Student: The target is the ferredoxin-type protein NapF, or possibly one domain of it.

Target sequence: MTTQHSRRDFLRGQPTRPSAPLMRPPGAQSGFSQLCNGCGACARACPEALIIRHEIRQEGPAGGSTPVVDFSKAACTFCGACAAACETGALRSEAVSDWPWRAVITDSCLSLNGISCRSCEDACAPRAIRFRLMTGGRAAPELDTAQCTGCGACAATCPAGAVAFERPAPVAEGSG

The starting binder, a 63-residue minibinder: SESRRLIREFKRELFKARKNKKAMLRAYKKYEKKVEKLSPEERKRALRAIKNELKFYMKRFGW

Modelled complex:
């Protein structure tokens, strides 16, 4: 079913979200916490070292330590090494391209706060990020979620940590 | 690394070709050849990566 709402799924500026959805590695299946055994094979297989252990109370074979993606230092190439290493089916290779997360530029952006910066635009291979002049001479980033693949390159290069990720609602047609 | 560079170049070519299925497939074949020169492990990962990138566009355009 296609959902048409434009609302973002995350709240800006919160350092911790006990109920926030976790950004699982590419290929993650529904019921991930029930399928993942916490073995760490996905983290060891990732050539970009993107996958870290998230310590959270949850029920399941992995106990309180399950994998999440961290884009703070590197981008995902969607090579699927993580899913290929997964033995429980928690990550499936066929689902790597179903990655649902898209970048959102938060109000911590240096350019929005009067400090010149366009690092995310330069890093964005699909050219989903552009800067538009605003009144007062500042440049505001605009991110086209329809062009974004959710690779995290913009987050990895952002000096202010101003890039968050959300699961956007599907649109009836792609924006071009 | 060389594989990251090739994957990034491919992503940019896909963006340029995003409304033309034949152009996207030509770009894929071009980069499939380029990644053949990588080490066996990098080639394997790069091939999967460019294939998955193409799938993003195919799914997005309903192909």
């Amino acid at each position: 079913m296609t959902t048409q709402h434009s609302r973002r799924d995350f709240l800006r500026g919160q350092p911790t979200r006990p109920s926030a959805p976790l950004m699982r590695p590419p290929g993650a299946q529904s019921g991930f916490s029930q399928l993942c055994n916490g073995c760490g094979a996905c983290a060891r297989a990732c050539p970009e070292a993107l996958i870290i252990r998230h310590e959270i109370r949850q029920e399941g074979p992995a106990g309180g330590s399950t994998p999440v993606v961290d884009f703070s230092k590197a981008a995902c190439t969607f090579c699927g090494a993580c899913a290929a290493a997964c033995e429980t089916g928690a990550l499936r290779s066929e689902a790597v391209s179903d990655w649902p997360w898209r970048a959102v530029i938060t109000d911590s952006c240096l350019s929005l706060n009067g400090i010149s910066c366009r690092s995310c635009e330069d890093a964005c291979a699909p050219r989903a990020i552009r800067f538009r002049l605003m009144t007062g001479g500042r440049a505001a980033p605009e991110l086209d979620t329809a062009q974004c693949t959710g690779c995290g390159a913009c987050a990895a290069t952002c000096p202010a940590g101003a890039v968050a990720f959300e699961r956007p609602a599907p649109v009836a047609e792609g924006s071009g | 690394s060389e594989s990251r560079r090739l994957i990034r170049e491919f992503k940019r070519e896909l963006f340029k070709a995003r409304k033309n299925k034949k152009a996207m497939l030509r770009a894929y074949k071009k980069y499939e050849k380029k990644v053949e020169k990588l080490s066996p492990e990098e080639r394997k990962r790069a091939l999967r990566a460019i294939k998955n990138e193409l799938k993003f566009y195919m799914k997005r355009f309903g192909w």

Where does it sit?

Tutor: Its first and third helices lie against a site made mostly of target loops, including P47–E48, C76–G80, A125–R127 and A146–T149. The effect of each mutation, like every structure here, is inferred from computation rather than measured. We compare each design with the reference, the best one so far.

Student: What does K11R/F15W/E53N do?

Tutor: It is predicted to bind more tightly and becomes the reference. In the first helix, K11 lay against target A125, whereas R11 meets target T77 and F78 and hydrogen-bonds to the backbone of C76 and T77. W15 keeps the phenylalanine's contact with target P126 and R127, adding hydrogen bonds to the P126 backbone and Q147. In the third helix, E53 hardly reached the target, but N53 bonds to its T77 backbone. Exposed loop backbone plausibly suits these hydrogen-bonding groups, though no single mutation can take the credit.

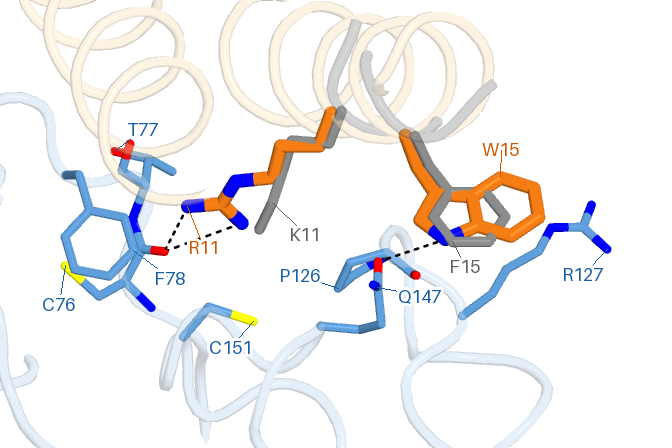
F15W and K11R near target C76, T77, F78, P126, R127 and Q147, with old side chains gray, new ones orange and target residues blue. Here and below, any dashes link polar atoms that lie close in one sampled model; the description keeps to bonds found in a majority of the models.

Student: And I7L, in the first helix?

Tutor: Computed binding goes down. Both side chains rest on target T77, and binder R48 even gains contact with target C79, so the contacts leave the loss unexplained.

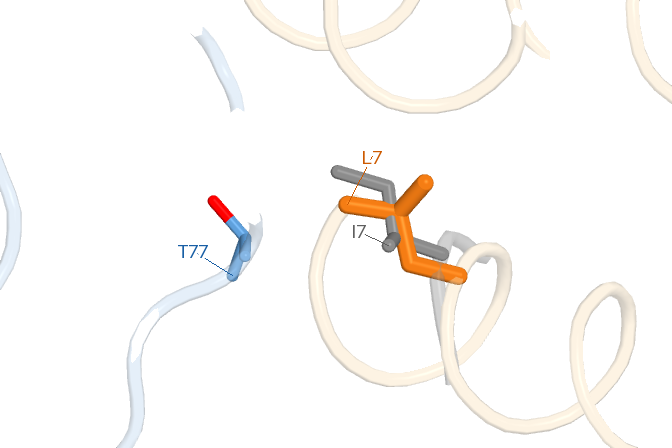
I7L beside target T77.

Student: What about F56Y, in the third helix?

Tutor: That is predicted to be very harmful. F56 sat against target T149, but with tyrosine no reliable placement of the binder emerges. Perhaps the added hydroxyl finds no room.

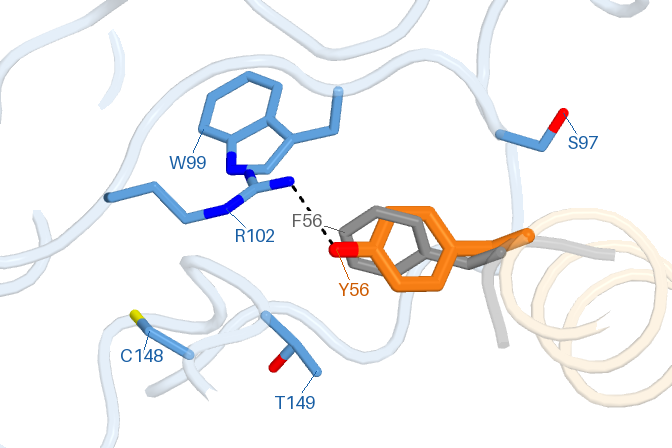
F56Y with target S97, W99, R102, C148 and T149.

Student: How does R4Y fare?

Tutor: It is predicted to be harmless, with no real gain, so the reference stays. Near the binder's N-terminus, a salt bridge to target E48 gives way to ring contacts with target A75 and T77, apparently an even trade.

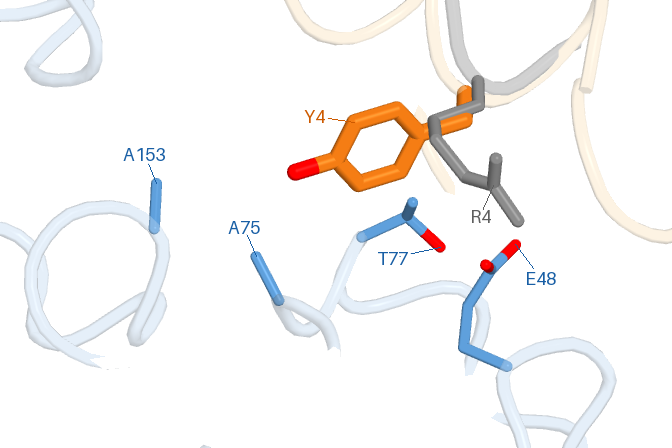
R4Y with target E48, A75, T77 and A153.

Student: What happens with I7V?

Tutor: The binder is predicted to bind more weakly. Valine, a carbon shorter, only grazes target T77. Binder R11 and R48 pick up contacts elsewhere, which seem not to compensate.

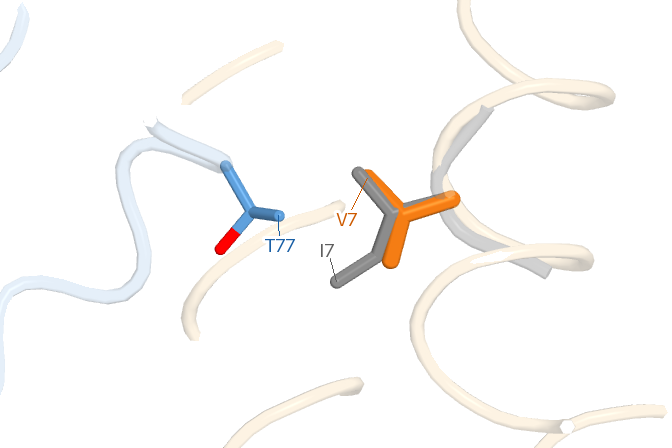
I7V beside target T77.

Student: And R18Y/R48T/A49V together?

Tutor: Computed binding drops sharply. Loop residue R18 only brushed target Q147, while in the third helix R48 bonded to the target's C79 backbone and A49 nestled against C79. The variant has no dependable pose. A shorter residue at 48 or a bulkier one at 49 could be responsible, but the effects cannot be separated.

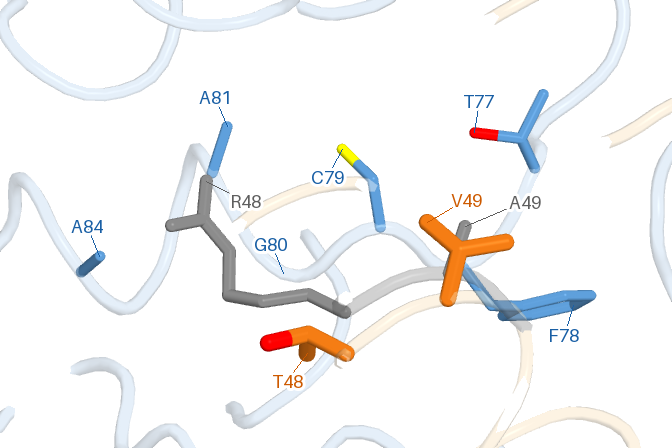
A49V and R48T with target T77, F78, C79, G80, A81 and A84.

Student: What about R45F/A49L/F56K?

Tutor: This is predicted to destabilize the complex greatly. R45 lay across target P47 and C79, A49 against C79 and F56 against T149; now the binder's position is too uncertain to read contacts. Crowding at 49 or a charge at 56 are possible causes, neither tested alone.

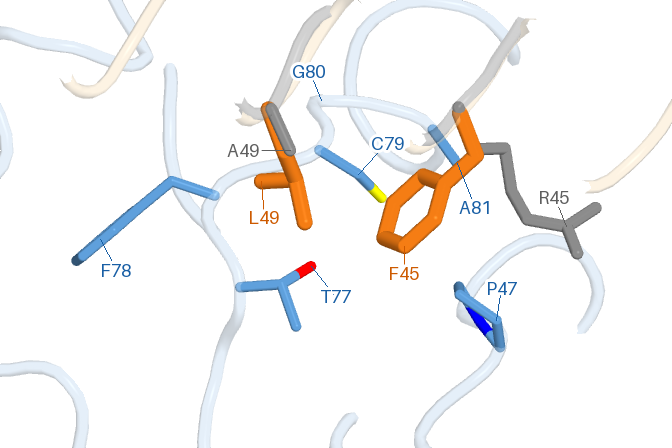
R45F and A49L, laid onto the earlier design's pose, with target P47, T77, F78, C79, G80 and A81.

Student: What does R4L do?

Tutor: It is predicted to be harmful. Leucine gives up the salt bridge and scarcely reaches target E48 or T77, and binder R11 swaps its bond to the target's C76 backbone for one to T149. Unlike tyrosine, leucine seems to offer too little contact in return.

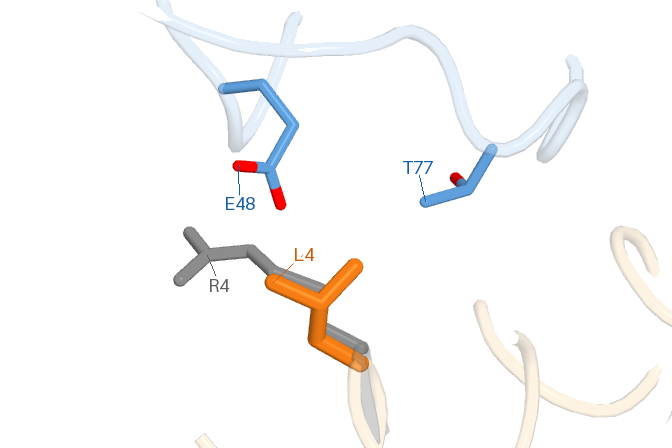
R4L with target E48 and T77.

Student: And I50L, in the third helix?

Tutor: Computed binding goes up, and this design becomes the reference. Neither residue holds a steady contact with the target, but binder F56 now reaches target F78. The effect is probably indirect, perhaps through how the helix settles within the binder.

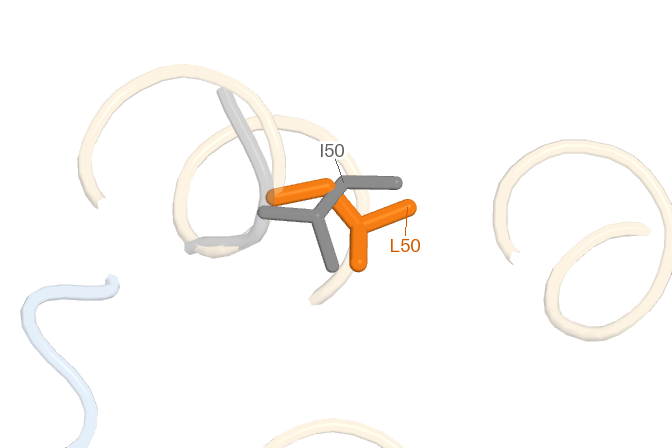
I50L, with no target residue near enough to be drawn.

Student: What does I7L do on this reference?

Tutor: Here it is predicted to be very harmful. Leucine still touches target T77, but binder F56 shifts from target F78 to S97. Isoleucine's branching may help set the binder's angle, something a simple list of its contacts would miss.

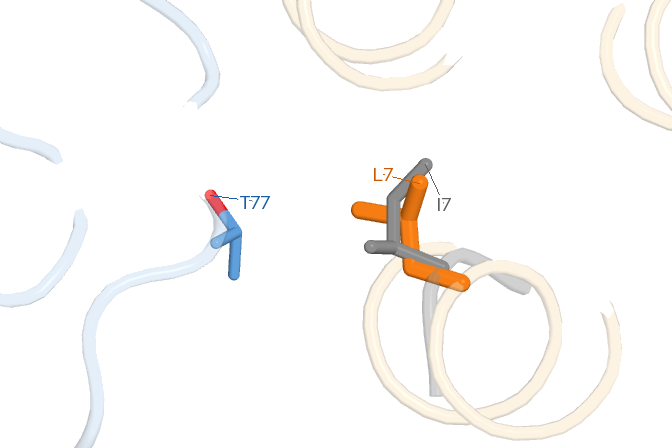
I7L next to target T77.

Student: How about W15K?

Tutor: The design is predicted to bind far more weakly. Tryptophan covered target P126 and R127, whereas lysine touches and hydrogen-bonds to target Q147 instead. Binder Y57 also loses target P126, and F56 loses F78. A flexible, charged chain seems a poor substitute for a ring against proline.

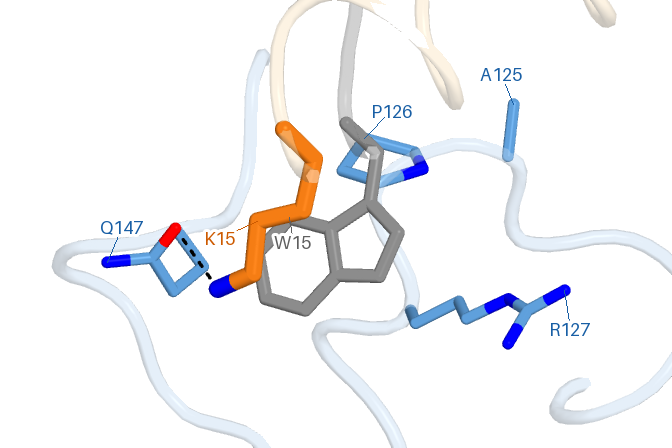
W15K with target A125, P126, R127 and Q147.

Student: And R60W, near the end of the third helix?

Tutor: Computed binding falls steeply. Arginine, despite lying near the like-charged target R102, bonded to the backbone of target T145, A146 and C148. Tryptophan rests on R102 and A146 but keeps only the A146 bond, and binder F56 and Y57 lose contacts too. Those backbone bonds appear to outweigh any repulsion.

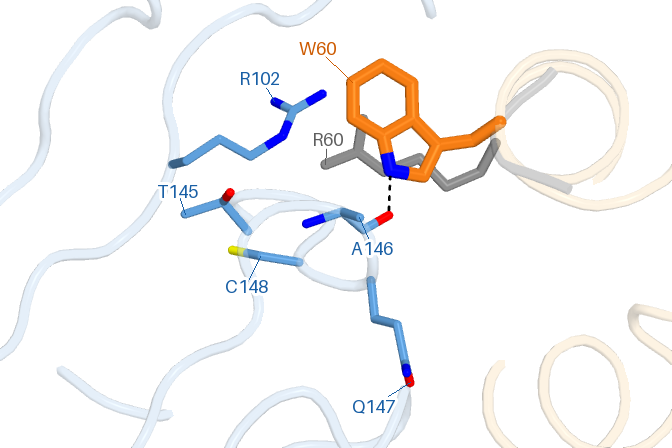
R60W with target R102, T145, A146, Q147 and C148.

Student: What about Y57F?

Tutor: Predicted binding is essentially unchanged, and the reference stays. Either ring lies against target P126 and T149, suggesting that the hydroxyl contributes little.

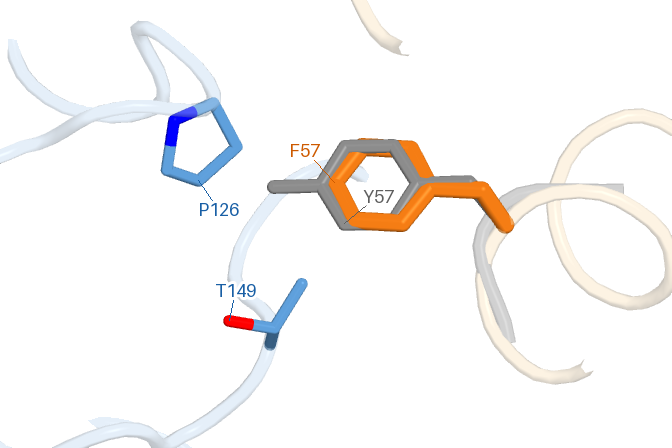
Y57F with target P126 and T149.

Student: And W15L?

Tutor: It is predicted to destabilize the complex severely. Leucine keeps target P126 but loses R127, and binder Y57 again comes off P126. Taken with lysine, this suggests that the position needs a broad ring, and that being hydrophobic is not enough.

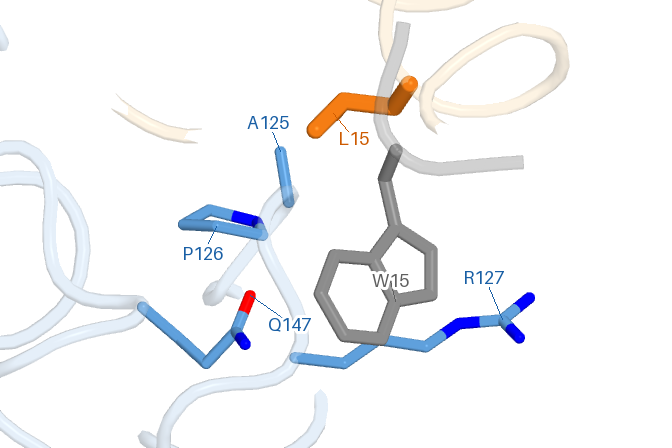
W15L with target A125, P126, R127 and Q147.

Student: What happens with R45Y?

Tutor: Computed binding goes down. Tyrosine keeps arginine's contacts with target P47 and C79 and adds hydrogen bonds to target E48 and T77. However, binder R11 and R48 lose their bonds to the backbone of target C76 and C79, respectively. The local gains may come at the neighbors' expense.

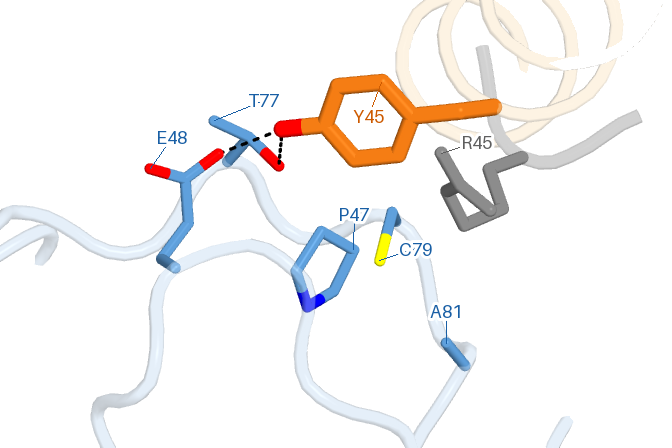
R45Y with target P47, E48, T77, C79 and A81.

Student: How does F56M fare?

Tutor: It is predicted to bind much more tightly and becomes the reference. Phenylalanine touched target F78, R102 and T149; methionine keeps F78 and T149 and exchanges R102 for S97. Binder N52 gains target S97 and R60 gains T149, although K59 loses its salt bridge to target D98. A slim, flexible, nonpolar chain may fit this spot better than a rigid ring, which would also account for tyrosine's result.

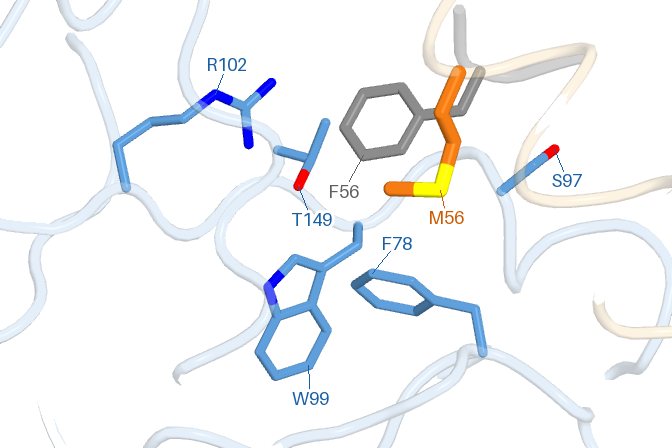
F56M with target F78, S97, W99, R102 and T149.

Student: And R48A/N52D/F61Q?

Tutor: Together they are predicted to be very harmful. A48 loses arginine's bond to the target's C79 backbone. D52 still touches target V96 and S97 but loses the bond to the F78 backbone, plausibly because aspartate lacks asparagine's donor group. Q61 barely reaches target Q147, where phenylalanine rested. The lost backbone bonds are likely suspects, but each mutation's share is unknown.

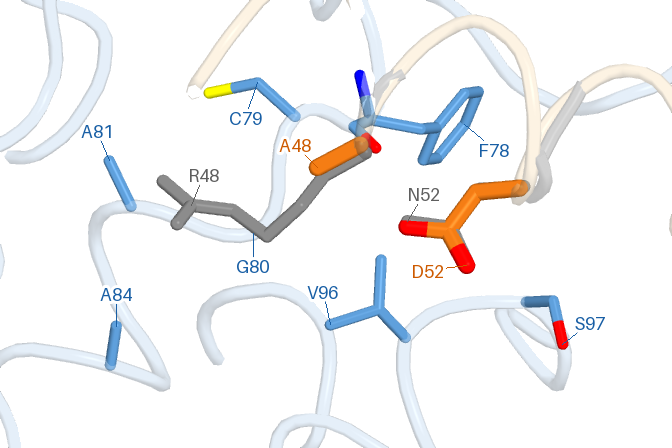
N52D and R48A with target F78, C79, G80, A81, A84, V96 and S97.

Student: Which design comes out best overall?

Tutor: The one carrying K11R/F15W/E53N/I50L/F56M. It is predicted to bind far more tightly than the start, with a confidently modelled interface.

Final sequence: SESRRLIREFRRELWKARKNKKAMLRAYKKYEKKVEKLSPEERKRALRALKNNLKMYMKRFGW

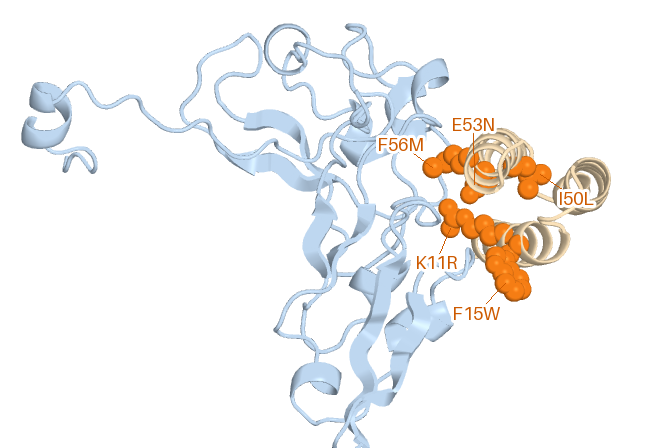
The whole final complex, with the target pale blue, the binder pale orange and side chains that differ from the start as orange spheres.

Student: So what does this target want from a binder?

Tutor: The predictions favor hydrogen-bond donors facing its loop backbone: binder R11, N53, N52 and R48 along target C76–C79, and R60 near target C148. Of these, only R60 is tested alone. They also favor closely fitted side chains: tryptophan at binder position 15 over target P126 and R127, methionine at 56 among target F78, S97 and T149, and isoleucine at 7 on target T77. Position 57 takes tyrosine or phenylalanine, position 4 takes arginine or tyrosine, and leucine is preferred at 50, away from the interface.

They disfavor lysine or leucine at 15, tyrosine at 45 or 56, leucine or valine at 7, leucine at 4 and tryptophan at 60. Enlarging A49 looks risky, though that evidence comes only from combined mutations. Above all, the predictions warn against new contacts that cost the binder its bonds to the target's backbone.